# Side-chain recognition between a minibinder and an SRPBCC protein

The target was an SRPBCC family protein from Actinomycetota, possibly a single domain of it.

Target sequence: MRASIRREGRIARSADEVWAVVGRPELLHLWFPGITACRVDGDSRTITTGTGVEMPEQILTNDPIQRRFQYRITSPLVREHLATIDVIDLGDGTCLVVYSTDADPATMALVISGGTGGAIEQLRRQLESGAGPALDALQGGT

Starting minibinder, 64 residues: MFLDELTEEQARELFRFIDFFALNSDIEPPPGSPAGFLVHVARNGDADNPEDFEAFKEAFKEAL

In silico complex, binder last:
């Protein structure tokens, strides 16, 4: 059985400021708690977890116009997976980040959603404070 | 059954993958629920310990 679980959080920064991080898939380990490394080659991404897992992923959507990022886990450890991150301009200099997980089996959607919620919170803290490893990477990537 | 689709090594990798989320999650499933028990077993077990691995497989089946 499949499930779909949505996590969301308001960030007191512009949609463009938030998208500058979200739209760069190689930065994921800098704001997703427990991911220790991230390699990107074209539309393929491999993440490494602190528990020793290398997880292959495929990037499906990276759309800077609507500010939508989608990817899927390509490992047999899930039957189906689709992750969607939307950065939605609220029109007042802030934005809403929506991070959805669709997965089969449904238990995997629940388990993953705990990580995606923590990721939104970490993203918010770094961007609102103006400090953190994801921001350092943006500025140092000259 | 989903676990039957995996090799033993893949099931150990699934254990480690769920453990990663259990250690870093911002939400806790209800402790008495099947999902809460799965998270507990994953967080407190070692995928390479045979007894922990059997407990994980049982907990995962119960959470499906």
């Amino acid at each position: 059985m499949r499930a779909s679980i949505r996590r969301e959080g308001r960030i007191a920064r512009s949609a463009d400021e938030v998208w500058a991080v979200v739209g760069r898939p190689e930065l994921l380990h800098l704001w997703f708690p427990g991911i220790t490394a991230c390699r990107v080659d074209g539309d393929s991404r491999t993440i490494t977890t602190g528990t020793g897992v290398e997880m292959p992923e495929q990037i499906l959507t990276n759309d800077p116009i609507q500010r939508r990022f989608q990817y899927r886990i390509t490992s047999p450890l899930v039957r189906e997976h689709l992750a969607t991150i939307d950065v939605i301009d609220l029109g007042d200099g802030t934005c809403l980040v929506v991070y959805s997980t669709d997965a089969d089996p449904a238990t995997m959607a629940l388990v993953i959603s705990g990580g995606t919620g923590g990721a939104i919170e970490q993203l918010r803290r770094q961007l609102e404070s103006g400090a953190g490893p994801a921001l350092d990477a943006l500025q140092g990537g000259t | 059954m989903f676990l039957d689709e995996l090799t033993e090594e893949q099931a150990r990798e699934l254990f480690r993958f769920i453990d990663f989320f259990a250690l870093n999650s911002d939400i806790e499933p209800p402790p008495g629920s099947p999902a809460g028990f799965l998270v507990h077993v994953a967080r407190n077990g070692d995928a390479d310990n045979p007894e922990d691995f059997e407990a994980f497989k049982e907990a995962f089946k119960e959470a499906l």

The target's site combined a helical face rich in hydrophobic residues and glycine (Thr107 to Gly118), strand residues including Val53, Met55 and Arg79, and loops bearing Phe32, Thr51 and Leu77. Nothing here was measured; all structures and effects were predicted. Each trial altered the best binder so far, called the current lead. Substituted residues belong to the binder, and their contact partners to the target unless stated otherwise.

## 1. F2M and E13W

Binder Phe2, in a loop, rested on target Leu77, Val78, Arg79 and Pro105; Glu13, in helix 1, touched Leu77. Once F2M and E13W were in the sequence, predicted affinity was far lower. Trp13 gained contacts around Val53, but Met2 found no steady partner, and binder Glu5 lost its salt bridge to Arg79. An aromatic anchor may have been removed.

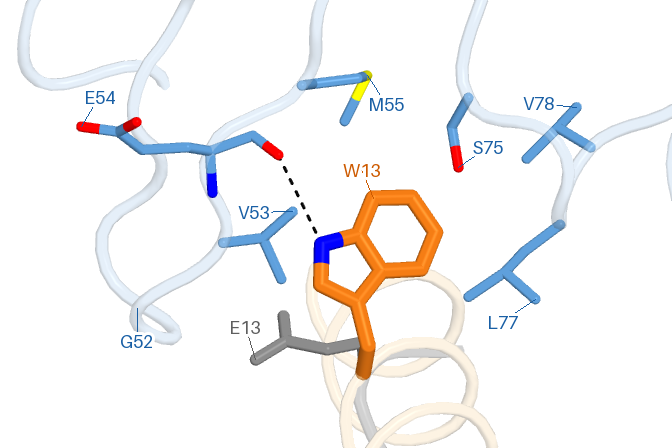
E13W near target Val53 and Leu77, with the old side chain gray, the new orange and target residues blue. These views use one predicted model apiece and draw its polar contacts as dashes; the text goes by what most predictions agree on, which may be fewer bonds.

## 2. F20T and F21W

In helix 1, Phe20 covered Phe32, Gly34, Ile35, Thr49 and Thr51, while Phe21 met Phe32, Val111, Ile112 and Gly115. After F20T and F21W, the binder showed a loss in predicted affinity. Thr20 hydrogen-bonded to both threonines and Trp21 reached Gly34 and Ile35, perhaps too little to replace the original nonpolar fit.

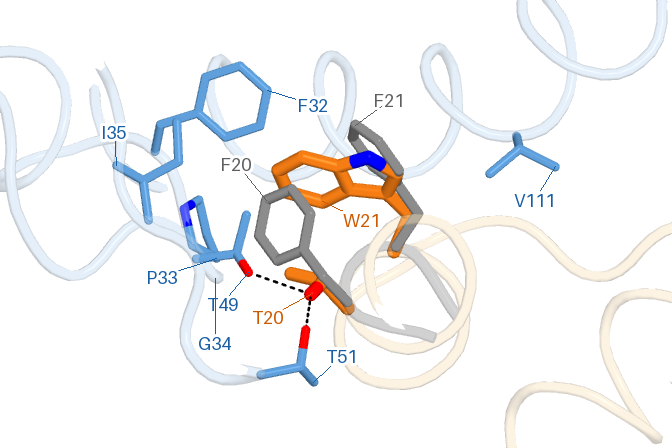
F20T and F21W beside target Phe32, Ile35 and Thr49.

## 3. L23Y and S25N

Leu23, in helix 1, grazed Thr51, and loop residue Ser25 lay against Gly114. L23Y with S25N left modelled affinity about as it was, and neither was kept. Asn25 still met Gly114 and Tyr23 had no lasting contact, suggesting peripheral roles.

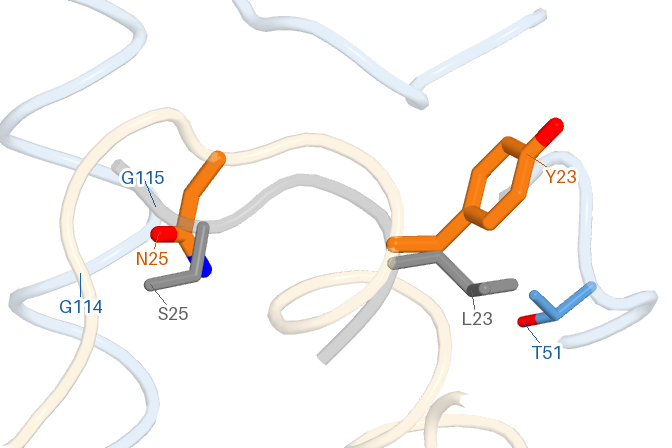
L23Y and S25N near target Thr51 and Gly114.

## 4. E13I and L14Y

Glu13 and its helix neighbour Leu14 both touched Leu77, and Leu14 also reached Met108. With E13I and L14Y in place, computed affinity was much lower. Those contacts survived and Ile13 added Val53, so they explained little; tyrosine may have fitted the leucine's space poorly.

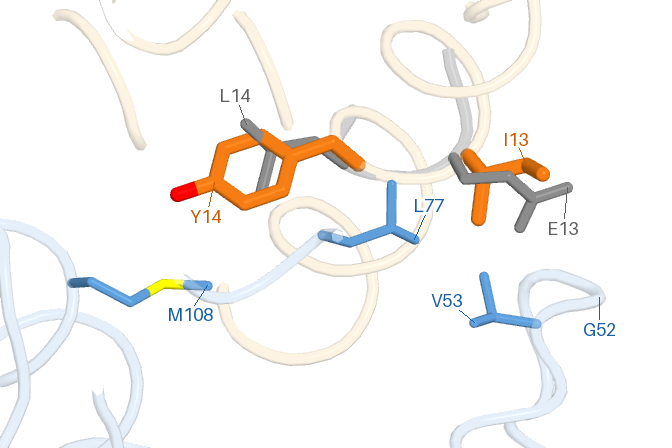
E13I and L14Y beside target Val53, Leu77 and Met108.

## 5. E13K and L64Y

Glu13 lay on Leu77, and the binder's terminal Leu64 on Pro105. After E13K and L64Y, predicted affinity fell below that of the current lead. Lys13 added Val53, and Tyr64 hydrogen-bonded to Arg79. The added contacts did not account for the decline.

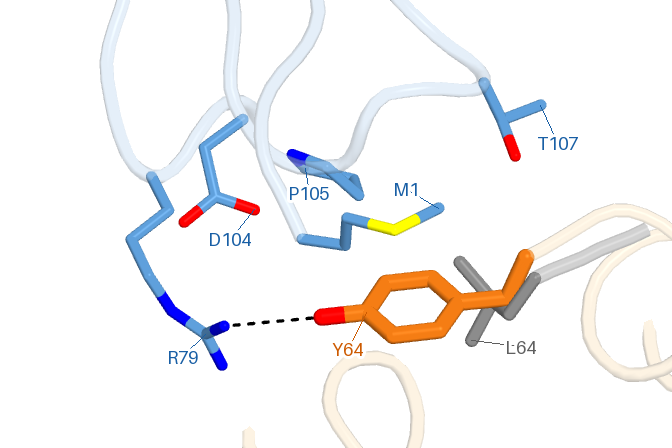
L64Y near target Arg79 and Pro105.

## 6. F17L and D26Y

Phe17, in helix 1, contacted Val53, Met55, Ile73 and Met108; loop residue Asp26 formed a salt bridge with Arg7. F17L with D26Y left expected affinity roughly unchanged, and the current lead stood. Leu17 met Val53, Met55 and Leu77. Tyr26 lost the bridge but kept a backbone hydrogen bond to Gly114 and lay on Gly118 and Glu121, possibly compensating.

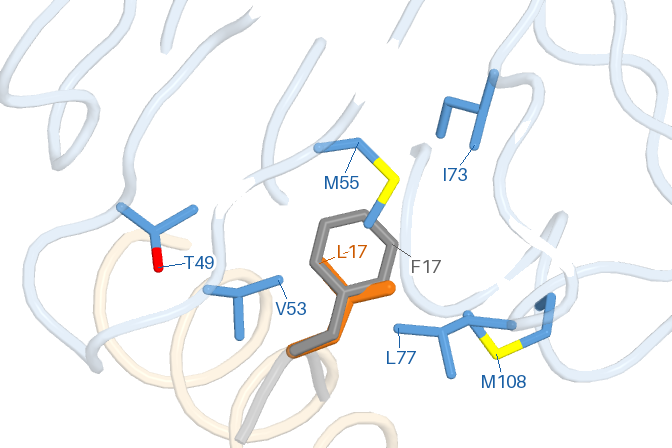
F17L among target Val53, Met55 and Ile73.

## 7. E13Q and L64E

Glu13 touched Leu77, and Leu64 touched Pro105. Once E13Q and L64E were present, predicted affinity was higher, and this variant became the current lead. Gln13 stayed on Leu77, while Glu64 only brushed Pro105 and Thr107. No new contact explained the gain, though negative charge near target Arg79 may have helped.

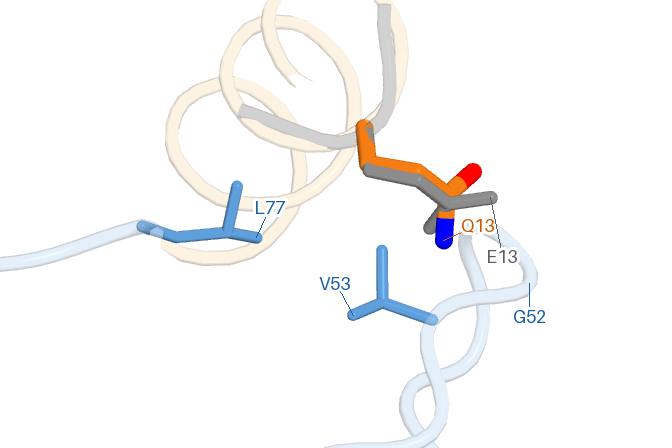
E13Q near target Val53 and Leu77.

## 8. F20M and F21L

The rings of Phe20 and Phe21 both met target Phe32. After F20M and F21L, the binder showed near parity in modelled affinity with the current lead, which was retained. Both positions lost Phe32, but Met20 kept Gly34, Thr49 and Thr51, and Leu21 kept Val111 and Ile112. Aromatic rings appeared dispensable here.

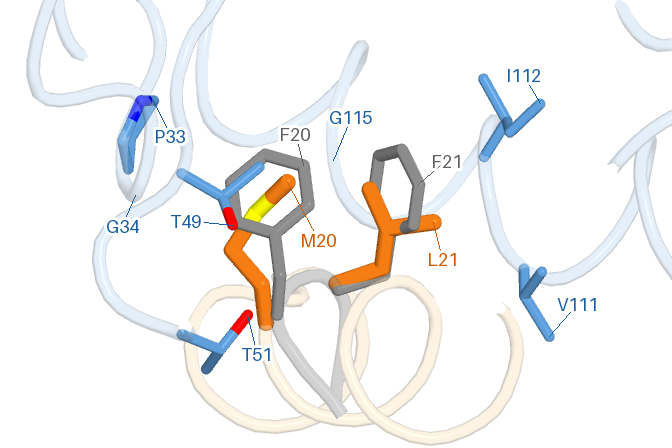
F20M and F21L beside target Thr49, Val111 and Ile112.

## 9. F17H and A35R

Phe17 occupied the hydrophobic patch around Met55, and Ala35, in helix 2, scarcely reached Leu110. F17H with A35R greatly weakened predicted affinity. Arg35 settled against Leu110, but His17 lost Ile73 and Met108. Burying a polar ring among nonpolar residues was plausibly costly, although the arginine could have contributed.

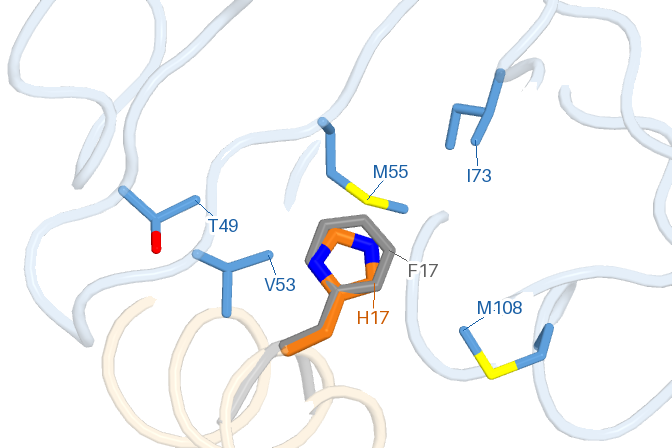
F17H among target Met55, Ile73 and Met108.

## 10. F21Y and F37K

Phe21 lay between Phe32 and the target helix; Phe37, in helix 2, had no stable target contact. With F21Y and F37K introduced, computed affinity was about the same, and neither was adopted. Tyr21 kept the phenylalanine's partners and Lys37 remained unengaged, suggesting room for the added hydroxyl.

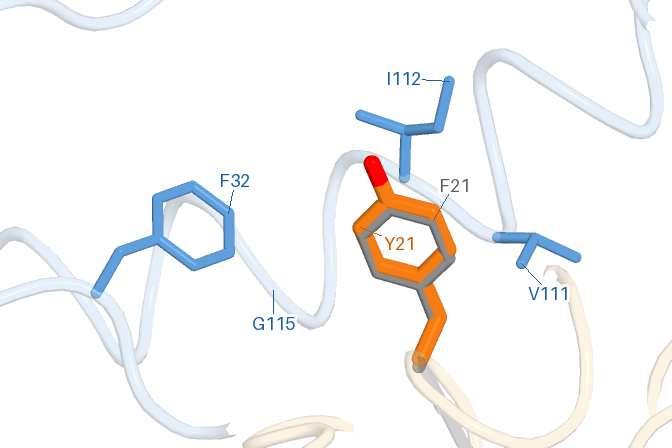
F21Y beside target Phe32, Val111 and Ile112.

## 11. Q13E and A35M

Gln13 rested on Leu77, and Ala35 skimmed Leu110. After Q13E and A35M, the binder showed a gain in predicted affinity and became the current lead. The restored Glu13 touched Val53 and Leu77, while Met35 covered Leu110 and Val111. The longer side chain probably buried more of the target helix, though its effect was not isolated.

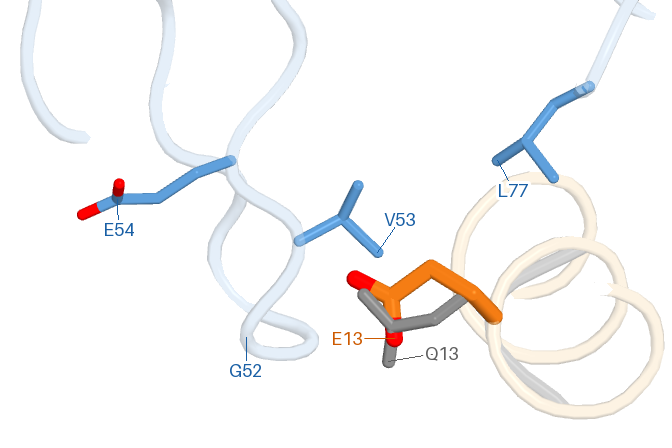
Q13E near target Val53 and Leu77.

## 12. R16N and F20H

Arg16, in helix 1, hydrogen-bonded through its backbone to Thr51, part of the patch under Phe20. R16N with F20H sharply weakened modelled affinity. Asn16 preserved the bond, whereas His20 lost Phe32 and Ile35. Because methionine had lost those contacts harmlessly, histidine's polarity seemed a likelier cause; losing the arginine may also have mattered.

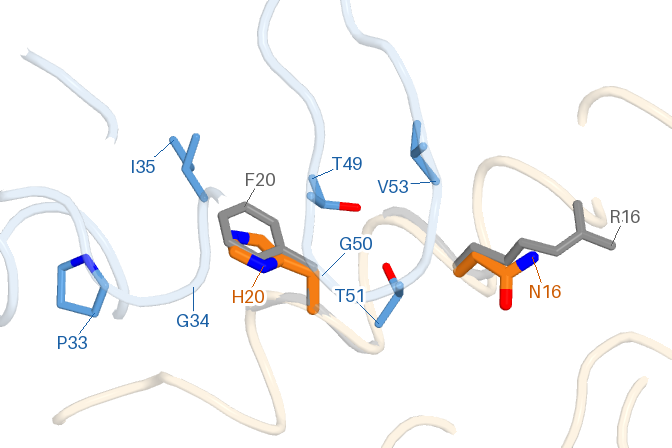
R16N and F20H beside target Ile35, Thr49 and Thr51.

## 13. L14V and F21Y

Leu14 spanned Leu77 and Met108, and Phe21 adjoined Phe32 and the target helix. Once L14V and F21Y were made, predicted affinity was far lower. Tyr21 kept its position's contacts, but Val14 no longer reached Met108. Since F21Y had been tolerated in trial 10, the shorter valine was the likelier cause.

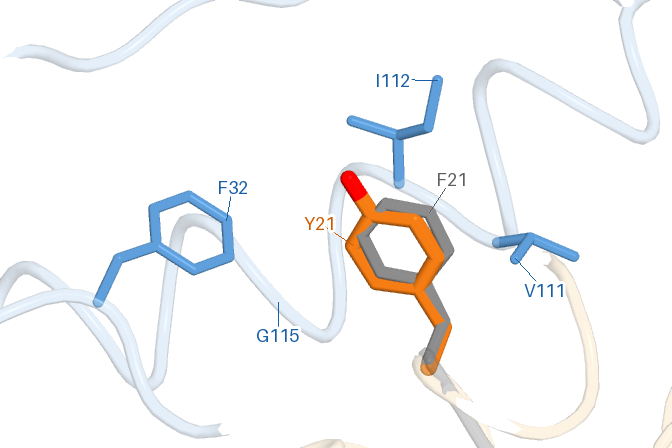
F21Y among target Phe32, Ile112 and Gly115.

## 14. D19K and P29W

Asp19, in helix 1, touched Thr51, while loop residue Pro29 had no steady partner. After D19K and P29W, expected affinity rose, and both passed into the current lead. Lys19 remained on Thr51, and Trp29 reached Leu110. Wider hydrophobic coverage, the charge reversal, or both may have been responsible.

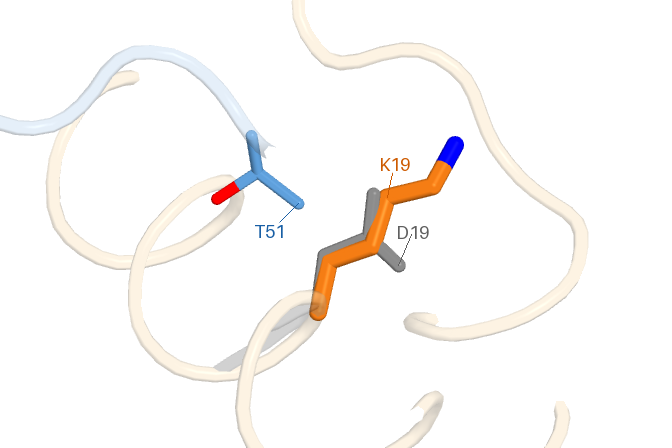
D19K beside target Thr51.

## 15. L14Y and F20H

Leu14 contacted Leu77 and Met108, and Phe20 lay against the Phe32 loop. L14Y with F20H weakened predicted affinity. Tyr14 added Pro105, while His20 again lost Phe32 and Ile35. Each had already appeared in a losing pair, so excess bulk and buried polarity both remained plausible causes.

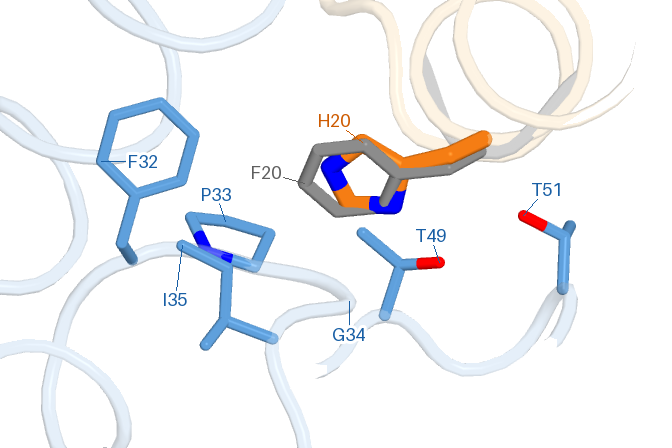
F20H near target Phe32, Ile35 and Thr49.

## 16. L38Q and E64R

Leu38, in helix 2, lightly touched Thr107 and Val111; Glu64 grazed Arg79, Pro105 and Thr107. With L38Q and E64R in the sequence, computed affinity was lower. Gln38 lost Val111, and Arg64 made backbone hydrogen bonds to target Met1 and Arg79, while binder Ala63 lost its bond to Thr107. Repulsion from Arg79 or poorer packing of helix 2 could have contributed.

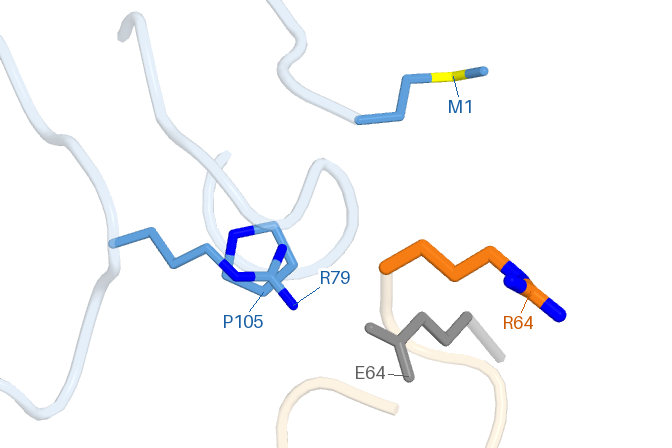
E64R near target Met1, Arg79 and Pro105, with the old binder laid onto the new pose.

## 17. F2Y and F20I

Phe2 sat against Leu77, Val78, Arg79 and Pro105, and Phe20 against the Phe32 loop. After F2Y and F20I, the binder showed a loss in modelled affinity. Tyr2 exchanged packing on Leu77 and Val78 for hydrogen bonds to their backbone; Ile20 gained Gly50 but lost Phe32 and Ile35. Desolvating the hydroxyl or accommodating a β-branched helix residue may have been costly.

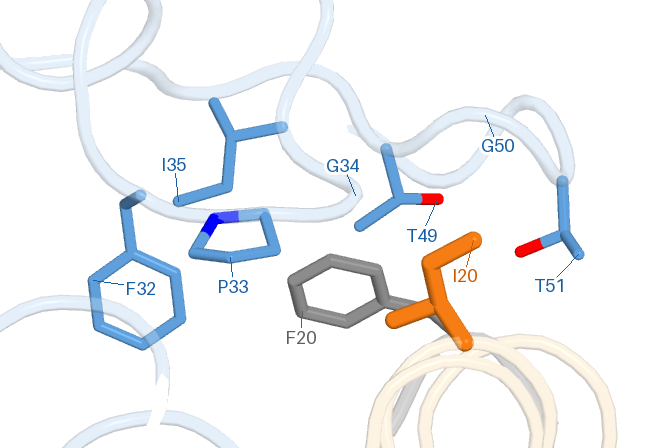
F20I beside target Phe32, Thr49 and Gly50.

## 18. E13R and F20Y

Glu13 touched Leu77, and Phe20 bridged the Phe32 loop and Thr49. E13R with F20Y left predicted affinity essentially as it was, and neither was kept. Arg13 and Tyr20 hydrogen-bonded to the backbones of Glu54 and Pro33 respectively, perhaps offsetting lost packing on Phe32 and Ile35.

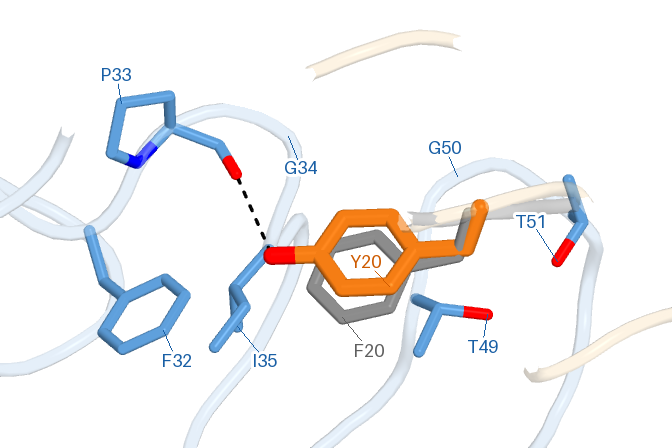
F20Y near target Pro33, Gly34 and Thr49.

## 19. F21Q and M35L

Phe21 met Phe32, Val111, Ile112 and Gly115, while Met35 covered Leu110 and Val111. Once F21Q and M35L were present, expected affinity was about unchanged, and the current lead stood. Gln21 retained Val111 and Ile112, and Leu35 retained Leu110, which apparently sufficed.

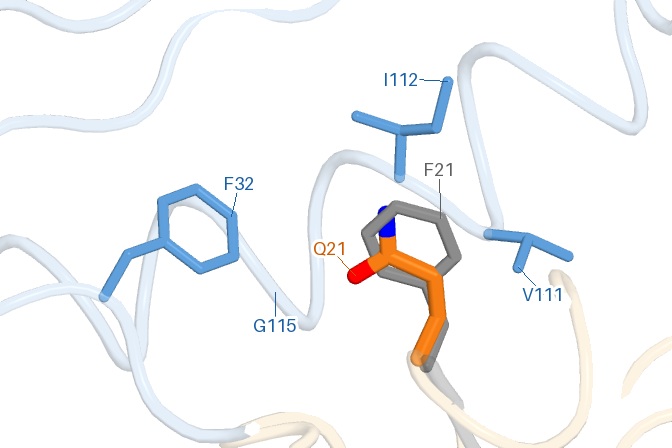
F21Q among target Phe32, Val111 and Ile112.

## What the predictions favored

The best design came from trial 14. It carried D19K, P29W, A35M and L64E, had a confidently modelled interface, and ranked far above the start in predicted affinity.

Final sequence: MFLDELTEEQARELFRFIKFFALNSDIEWPPGSPMGFLVHVARNGDADNPEDFEAFKEAFKEAE

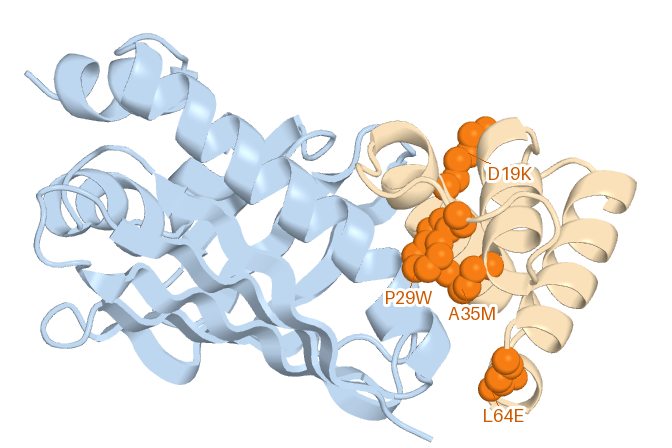
The final complex, with the target pale blue, the binder pale orange and side chains differing from the start as orange spheres.

Because substitutions came in pairs, preferences at single positions remained inferences. Binder helix 1 carried the interface through Leu14, Phe17, Ile18, Phe20 and Phe21, flanked by Phe2 and by salt bridges from Glu5 and Asp26. The predictions favored phenylalanine at binder position 2, leucine at 14, a hydrophobic residue at 17, and phenylalanine, methionine or tyrosine at 20. Position 21 also tolerated leucine, tyrosine and glutamine. Predicted gains accompanied large nonpolar side chains at 29 and 35, facing target Leu110, along with lysine at 19 and glutamate at 64.

The predictions disfavored variants with histidine at 17 or 20, β-branched residues at 14 or 20, tyrosine at 14, methionine or tyrosine at 2, and tyrosine or arginine at 64. Overall, they favored preserving the nonpolar core and extending its edge over adding hydrogen bonds at its expense.